Side-chain replacements in a nanobody designed against a PucR helix-turn-helix domain

The target is a PucR C-terminal helix-turn-helix domain-containing protein from Actinomycetes.

Target sequence: MRLTSRCPHGATSFEDLGVIRVLDTGDGGAKLRRFVRDWLGPLLDYDTHNRSHLVRTLSHHLDCGGNYDHTAAALVIHRSTLRYRLQRIREISGLDLAEAGNRLNLHVATRAWRILDGPQGRT

Starting nanobody, numbered sequentially along the chain: QVQLVESGGGLVQPGGSLRLSCAASGSIYLYAIRGWYRQAPGKQRELVAHIRTGIVLKYADSVKGRFTISRDNAKNTVYLQMNSLKPEDTAVYYCNEKVVIYPDDPYPPGGVINSWGQGTQVTVSS

Predicted structure:
Amino acid sequence: MRLTSRCPHGATSFEDLGVIRVLDTGDGGAKLRRFVRDWLGPLLDYDTHNRSHLVRTLSHHLDCGGNYDHTAAALVIHRSTLRYRLQRIREISGLDLAEAGNRLNLHVATRAWRILDGPQGRT
Amino acid sequence: QVQLVESGGGLVQPGGSLRLSCAASGSIYLYAIRGWYRQAPGKQRELVAHIRTGIVLKYADSVKGRFTISRDNAKNTVYLQMNSLKPEDTAVYYCNEKVVIYPDDPYPPGGVINSWGQGTQVTVSS
């Protein structure tokens, strides 16, 4: 699946940053996949089981710098739906999204997830 | 369901250390949130620390820098290392597991399961 939505006001490309290359240690992506599982695992499990899109929602929210209106617009959903999904994300992950360290790690994890779930990861 | 068995409580002097263990058995979920709560006499139960596989989620402010939560995934055991103990740490310490239940899981109906151990007493007194 290709993630083509962009946040008009919060667009920052982590693929242009060296962080993903630093996390790719030549182990076939094993450490990167473990990082993604550690941070997103419960959300990925939930999305698979429920055919939901919490990880995609989180990814857009972080790309939009936490702006609800920009995120809701990017996802083409009502702001109340976004608030509900973010509450589910907090409950399922156990993570406090007000904590800047958690937001940073989740942002890196969602970008890594996009790369690992890209065209090569879909075969 | 998961069964949680705590150990390691006891009587200790101020400034001392204890290590609590919580072994899980039964229905183990990889991404369950595990941790510790405590309840002192006459007080409400309060969170001490939570951990998930790979990530420490939270410490209560009152224990930061003194307590360390850790997890041995091979043994399905969560530890609480308690250092620099104070009389106000005196409480019954409960192991907890929180699991999000998928909506089509027939039991329990969608939501969250909390499972609790029986508790272990920690007493810090001179």
């Amino acid at each position: 699946m290709r993630l083509t939505s962009r946040c008009p006001h919060g667009a920052t490309s982590f693929e242009d940053l060296g962080v993903i290359r630093v996390l790719d240690t030549g182990d076939g992506g094993a450490k990167l996949r473990r990082f993604v599982r550690d941070w997103l695992g419960p959300l990925l499990d939930y999305d698979t089981h429920n055919r939901s899109h919490l990880v995609r929602t989180l990814s857009h929210h972080l790309d939009c710098g936490g702006n609800y209106d920009h995120t809701a617009a990017a996802l083409v959903i009502h702001r109340s739906t976004l608030r509900y999904r973010l509450q589910r994300i907090r409950e399922i992950s156990g993570l406090d999204l007000a904590e800047a360290g958690n937001r940073l790690n989740l942002h890196v994890a969602t970008r890594a997830w996009r790369i690992l779930d890209g065209p090569q990861g879909r075969t | 369901q998961v069964q949680l068995v705590e150990s390691g409580g006891g009587l200790v002097q101020p400034g001392g250390s204890l290590r609590l263990s919580c072994a899980a058995s039964g229905s183990i979920y990889l991404y369950a949130i595990r941790g510790w709560y405590r309840q002192a006499p006459g007080k409400q139960r309060e969170l001490v620390a939570h951990i998930r596989t790979g990530i420490v989620l939270k410490y209560a402010d009152s224990v930061k820098g003194r307590f360390t939560i850790s997890r041995d995934n091979a043994k399905n055991t969560v530890y609480l290392q308690m250092n620099s103990l104070k009389p106000e740490d005196t409480a019954v310490y409960y192991c907890n597991e929180k699991v999000v239940i998928y909506p089509d899981d027939p039991y329990p109906p969608g939501g969250v399961i909390n499972s609790w151990g029986q508790g272990t007493q920690v007493t810090v007194s001179s």

All structures and outcomes described here come from computational prediction rather than measurement.

The first mutant carries Val100Ile in CDR3, where valine packs against the target's Ile92. It would seem that this replacement lowers predicted affinity. Isoleucine only grazes the target's Glu91 and Ile92, and the binder's Tyr102 loses its hydrogen bond to the target's Asp45, suggesting that the extra bulk unsettles the loop.

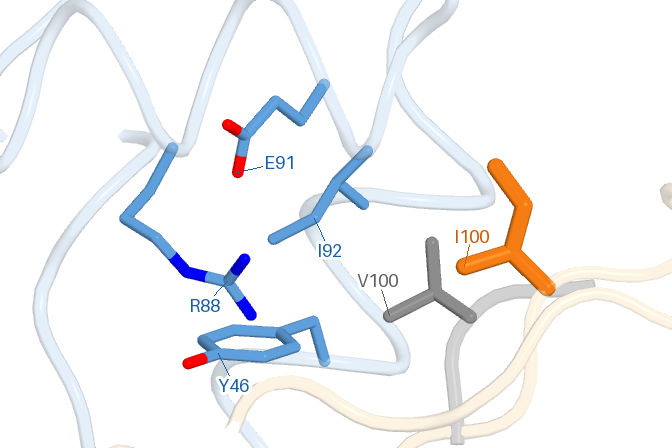
Val100Ile near the target's Glu91 and Ile92, with the old side chain gray, the new one orange and target residues blue. Throughout, dashed lines are the polar contacts of just the one model drawn; the text counts only contacts that most of the models share.

Leu57Pro replaces a CDR2 leucine that rests on the target's Leu95. The modelled complex is far weaker than that of the starting design. No reliable pose emerges; proline probably sacrifices the hydrophobic contact and distorts the backbone.

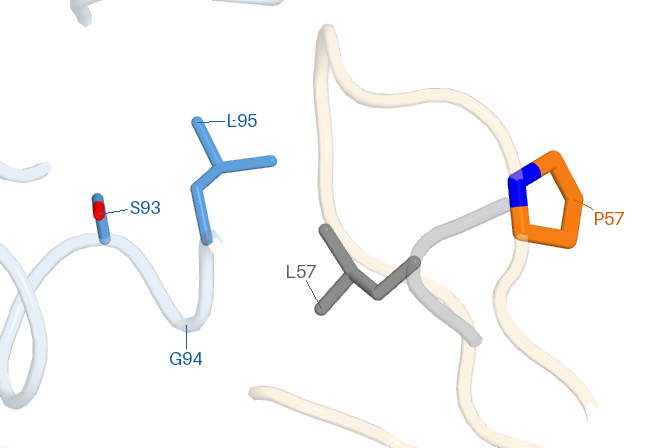
Leu57Pro, laid onto the earlier pose, beside the target's Ser93, Gly94 and Leu95.

The next mutant combines Tyr29Leu, Ile33Leu, Ile55Ser and Asp104Tyr. Tyr29 hydrogen-bonds to the target's Asp45, Ile55 lies against its Asp38 and Trp39, and Ile33 and Asp104 brush its Gly94 and His49, respectively. Together, the replacements greatly loosen predicted binding. The binder cannot be placed confidently, perhaps because a hydrogen bond and a hydrophobic contact are given up at once.

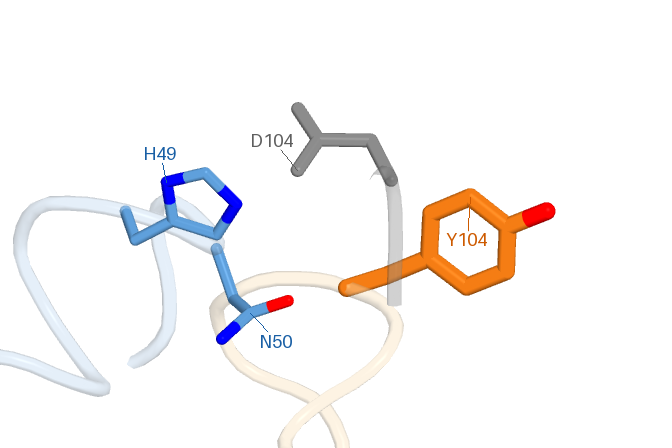
Asp104Tyr, laid onto the earlier pose, near the target's His49 and Asn50.

Gly110Leu adds a side chain at a CDR3 position with no stable target contact. The variant behaves as an improved binder in the prediction and becomes the best design so far. Leucine settles against the target's Tyr46, Arg88, Glu91 and Ile92, apparently covering nonpolar surface that includes the hydrocarbon stems of the two charged residues.

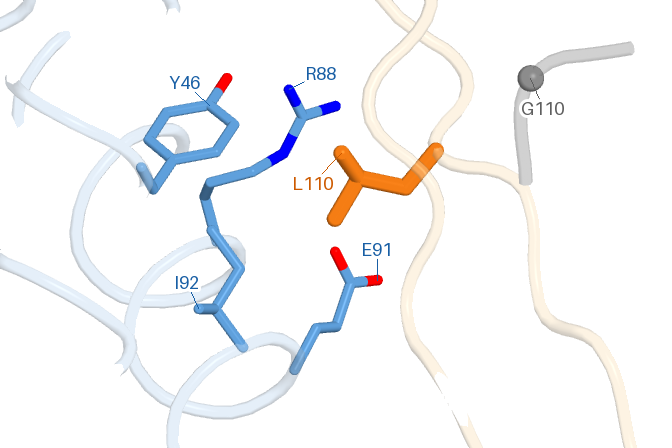
Gly110Leu, with the old binder laid onto the new pose, among the target's Tyr46, Arg88, Glu91 and Ile92.

Tyr31Leu and Arg52Lys are tested together. In CDR1, Tyr31 covers the target's Gly41, Pro42 and Asp45; in CDR2, Arg52 leans on the same proline and hydrogen-bonds to the target backbone at Asp38 and Ser93. In simulations, this mutant is predicted to bind far less favorably than the best design so far. It has no dependable pose. Lysine keeps the charge but probably cannot bridge two carbonyls as a guanidinium group can, and leucine lacks the broad aromatic face.

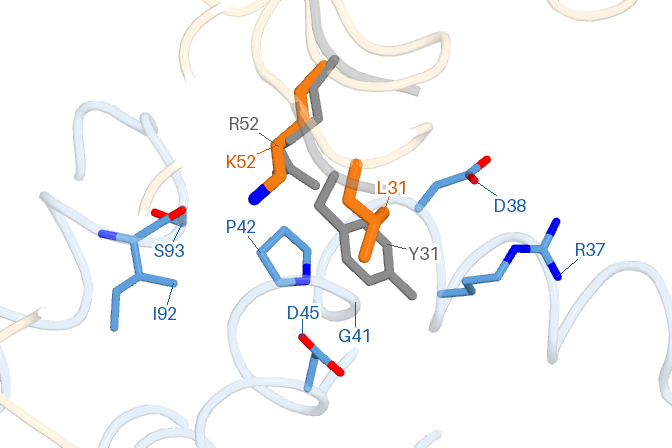
Tyr31Leu and Arg52Lys, laid onto the earlier pose, near the target's Asp38, Pro42, Asp45 and Ser93.

Leu30Arg changes a CDR1 residue without lasting target contact, while Tyr102Phe removes the hydroxyl from a CDR3 ring now lying on the target's Tyr46 and His49. The pair appears to raise predicted affinity, and both are carried forward. Phenylalanine keeps those contacts and also packs against the target's Asp45, whereas Arg30 sits near the target's like-charged Arg37. The ring is the more plausible source of the gain, but neither replacement is isolated.

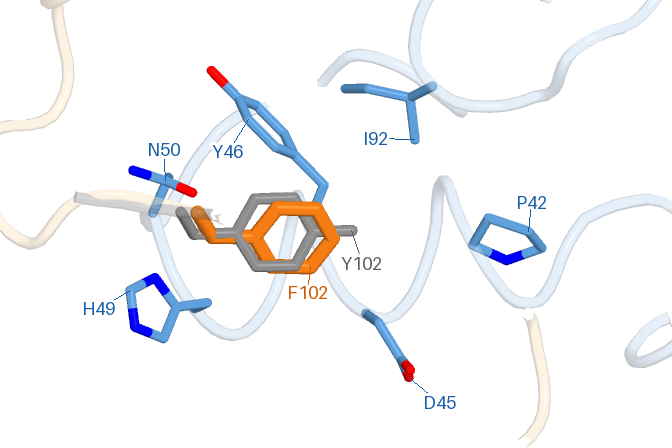
Tyr102Phe beside the target's Asp45, Tyr46 and His49.

Ile55Phe puts an aromatic ring where isoleucine meets the target's Asp38 and Trp39. The complex is predicted to hold together much less tightly than that of the best design so far. Phenylalanine touches the same residues, so the contacts do not explain the loss; the site may prefer isoleucine's shape.

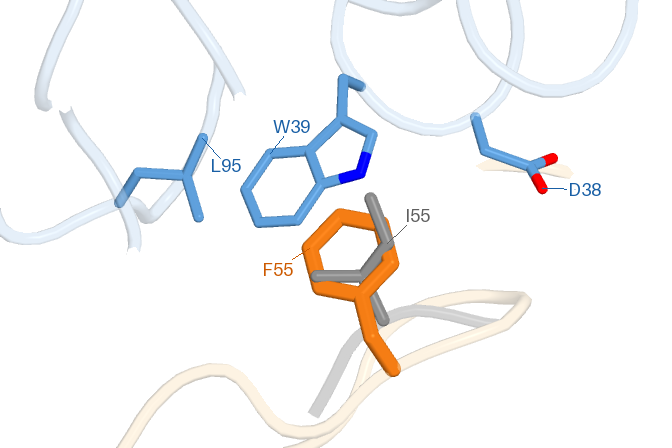
Ile55Phe against the target's Asp38, Trp39 and Leu95.

Another mutant pairs Tyr31Leu with Ile55Met, altering the tyrosine over the target's Gly41, Pro42 and Asp45 and the isoleucine on its Asp38 and Trp39. These replacements sharply weaken modelled binding. Methionine retains isoleucine's partners, but leucine no longer reaches Asp45. The binder's Arg30 gains a salt bridge to the target's Asp38 while approaching its like-charged Arg34. Poorer packing at either replaced position could be responsible.

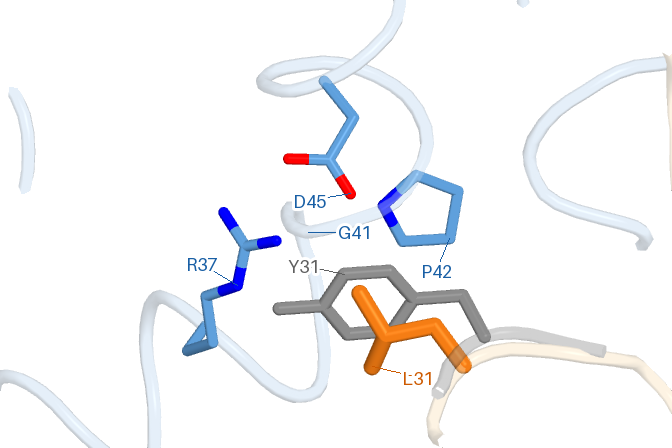
Tyr31Leu beside the target's Gly41, Pro42 and Asp45.

Thr53Ser in CDR2 is combined with Tyr107Gly, Pro108Gly and Pro109Arg in CDR3. Thr53, Tyr107 and Pro109 lightly touch the target's Asp38, Tyr84 and Arg88, respectively, and the backbone of Pro108 hydrogen-bonds to that arginine. The variant is computed to be a better binder and becomes the best design so far. Ser53 still grazes Asp38, Gly107 skims Tyr84 and Arg88, Gly108 keeps the backbone bond, and Arg109 finds no steady partner. Added flexibility may help the loop settle: the backbone of the binder's Pro106 hydrogen-bonds to the target's Tyr46, Tyr84 and Arg88 in this design. No single replacement can be credited.

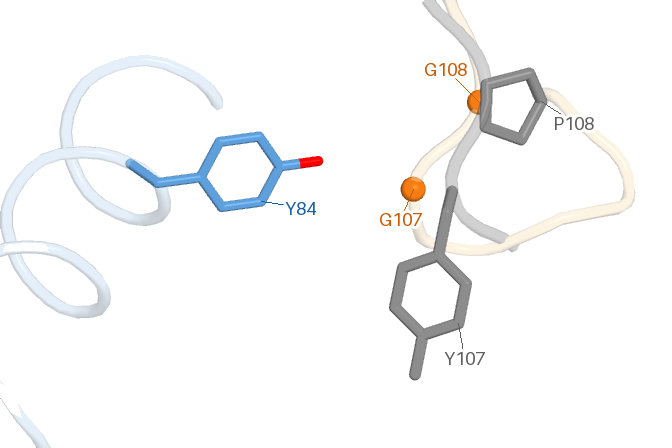
Pro108Gly and Tyr107Gly near the target's Tyr84.

Tyr31Asp and Ser53Gly replace the ring that now spans the target's Arg37, Gly41, Pro42 and Asp45, and the serine bordering its Asp38. In simulations, the mutant is predicted to bind less favorably than the best design so far. Asp31 forms a salt bridge with Arg37 but lies near the negative Asp45, and Gly53 loses contact. The binder's Pro103 gains a backbone hydrogen bond to the target's His49, yet the new polar contacts seem not to repay the lost aromatic packing.

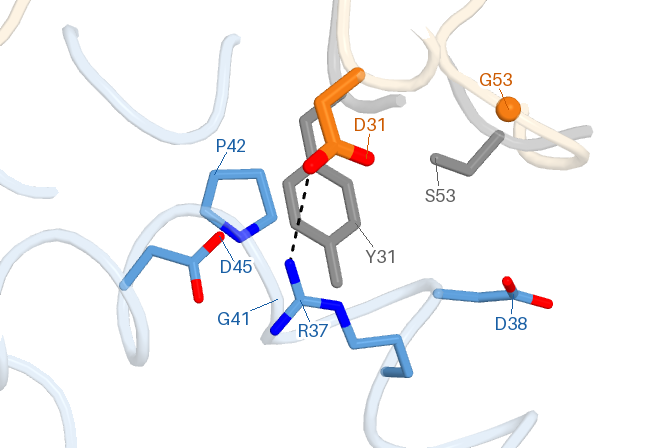
Tyr31Asp and Ser53Gly near the target's Arg37, Asp38 and Asp45.

Arg52Met, Asp104Asn, Pro106Ser and Leu110Met are introduced together. Arg52 bonds to the target backbone at Asp38 and Ser93, and Asp104 brushes the target's His49 and Asn50. Pro106 makes the backbone bonds just described, and Leu110 rests on the target's Arg88, Glu91 and Ile92. The set seems to leave predicted affinity far lower. No trustworthy pose is found. Methionine's inability to make arginine's hydrogen bonds is one likely cause, though CDR3 may also be disturbed.

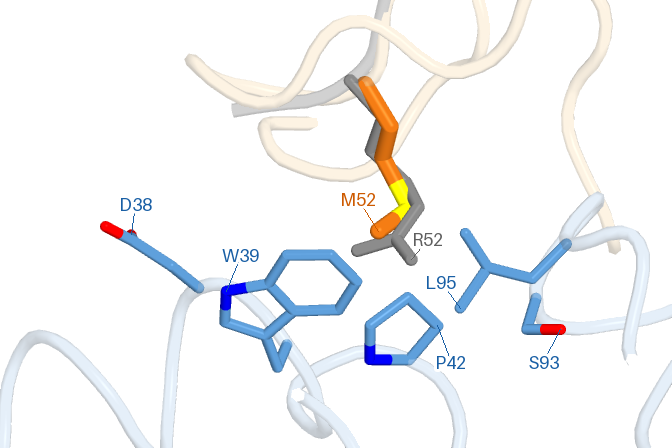
Arg52Met near the target's Asp38, Pro42 and Ser93.

The next mutant carries Ile33Thr, Val100Met, Asp104Thr and Gly108Glu. The first three original residues make glancing contact with the target, at Gly94, Glu91, and His49 and Asn50, respectively, while Gly108 bonds to its Arg88 through the backbone. The modelled complex is less tight than that of the best design so far. Met100 packs on the target's Ile92, Glu108 preserves the backbone bond, and the binder's Leu110 reaches the target's Tyr46. However, both threonines lose contact and the binder's Leu57 leaves Gly94, so small losses may outweigh the gains.

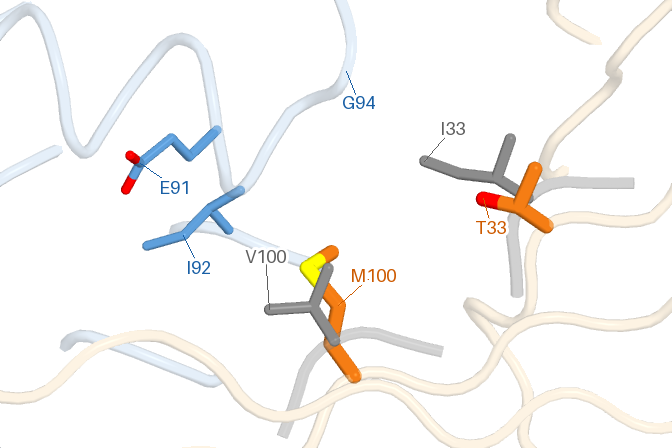
Val100Met and Ile33Thr near the target's Glu91, Ile92 and Gly94.

Arg52Tyr and Ile55Val both alter CDR2, where arginine bridges the target backbone at Asp38 and Ser93 and isoleucine lies on the target's Asp38 and Trp39. Built into the best design so far, they greatly loosen predicted binding. The pose becomes uncertain. Tyrosine is unlikely to reproduce the bridge, and valine offers less surface to the tryptophan.

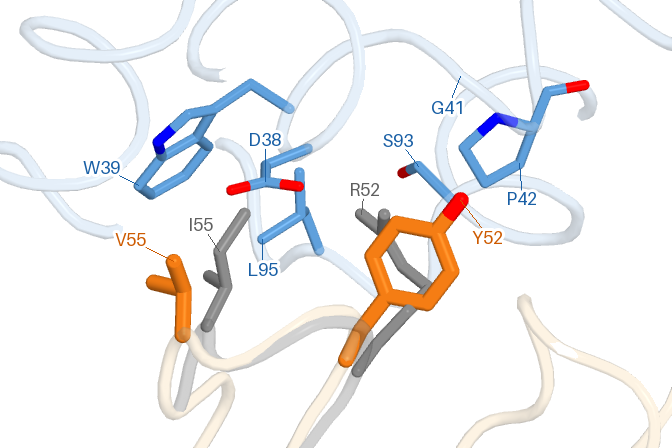
Arg52Tyr and Ile55Val, laid onto the earlier pose, near the target's Asp38, Trp39 and Ser93.

Tyr31Ile and Gly108Tyr exchange the ring lying along the target helix from Arg37 to Asp45 and the glycine bonded to the target's Arg88. The variant behaves as a severely compromised binder in the model. No convincing pose results. Isoleucine probably covers the helix poorly, although a bulky residue at position 108 may also contribute.

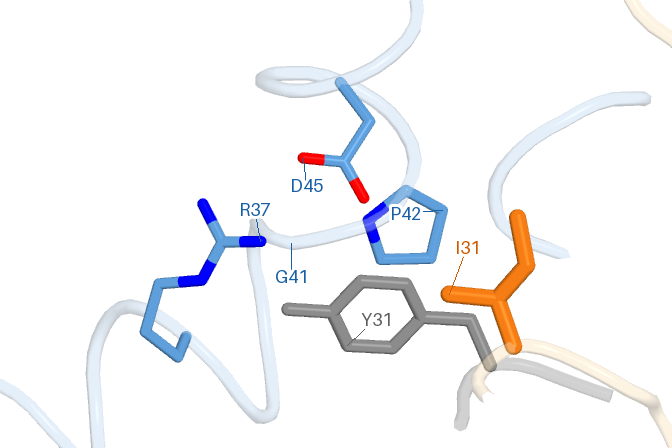
Tyr31Ile near the target's Arg37, Gly41, Pro42 and Asp45.

Leu57Pro returns alongside Phe102Tyr. Leu57 contacts the target's Gly94 and Leu95, and Phe102 its Asp45, Tyr46 and His49. This mutant is computed to bind far less favorably than the best design so far. It cannot be positioned reliably, and proline is the likelier cause, having had the same effect alone.

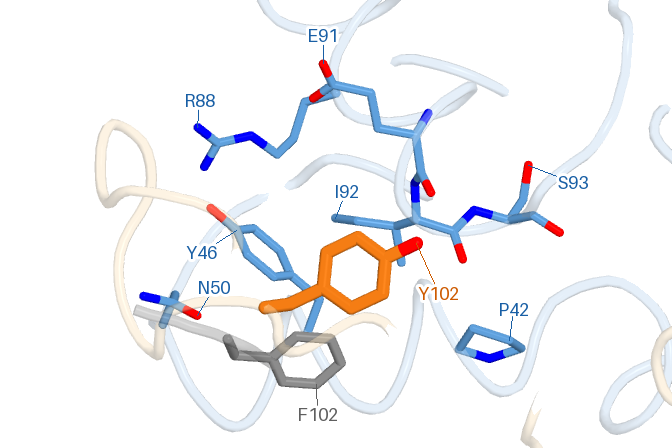
Phe102Tyr, laid onto the earlier pose, near the target's Pro42, Tyr46 and Asn50.

Ser53Thr, Val100Ile, Phe102Tyr and Gly108Glu are also combined. Ser53 and Val100 graze the target's Asp38 and Glu91, respectively, Phe102 lies on its Asp45, Tyr46 and His49, and Gly108 bonds to its Arg88. It would seem that the combination lowers predicted affinity. All these contacts persist, and Tyr102 adds a hydrogen bond to the backbone of the target's Pro42, so the contacts offer no explanation, though Val100Ile was also unfavorable alone.

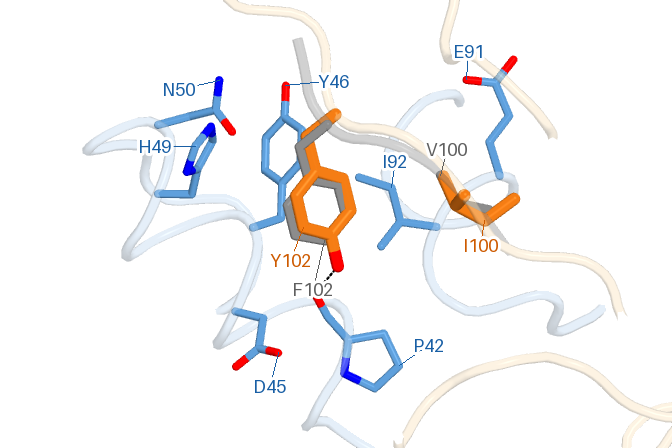
Phe102Tyr and Val100Ile near the target's Pro42, Tyr46, Glu91 and Ile92.

The best design overall carries Leu30Arg, Thr53Ser, Tyr102Phe, Tyr107Gly, Pro108Gly, Pro109Arg and Gly110Leu. It is predicted to bind far better than the starting nanobody, with moderate confidence in the modelled interface.

Final sequence: QVQLVESGGGLVQPGGSLRLSCAASGSIYRYAIRGWYRQAPGKQRELVAHIRSGIVLKYADSVKGRFTISRDNAKNTVYLQMNSLKPEDTAVYYCNEKVVIFPDDPGGRLGVINSWGQGTQVTVSS

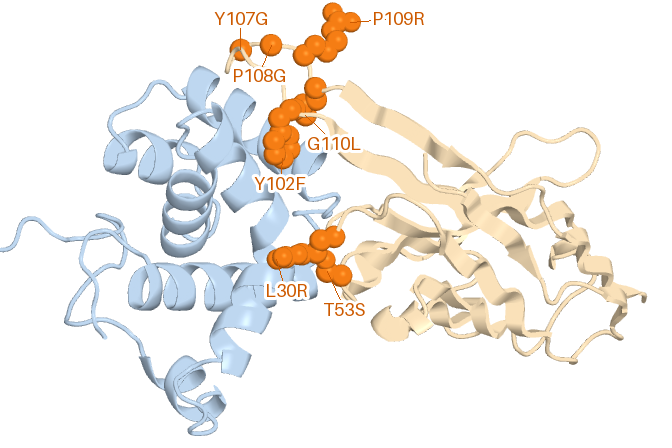
The final complex, with the target pale blue, the binder pale orange and side chains that differ from the start as orange spheres.

The predictions favor a binder that covers the target's helical surface with well-fitted nonpolar groups. Tyrosine at binder position 31 lies over the target's Gly41 and Pro42, and phenylalanine at 102 against its Tyr46 and His49. Isoleucine at 55 meets the target's Trp39, leucine at 57 its Gly94 and Leu95, and leucine at 110 the patch around its Ile92. The favored polar contacts mostly involve backbone atoms: the binder's Arg52 reaches the target's main chain at Asp38 and Ser93, while the main chain of the binder's Pro103, Pro106 and Gly108 engages the target's Asn50, Tyr46, Tyr84 and Arg88.

The predictions disfavor proline at binder position 57, phenylalanine at 55 and isoleucine at 100, each tested alone. Every mutant that replaces Tyr31 or Arg52 also fares worse, although always with other changes present. An added salt bridge or hydrogen bond does not by itself ensure better predicted binding, least of all when it comes at the expense of packing.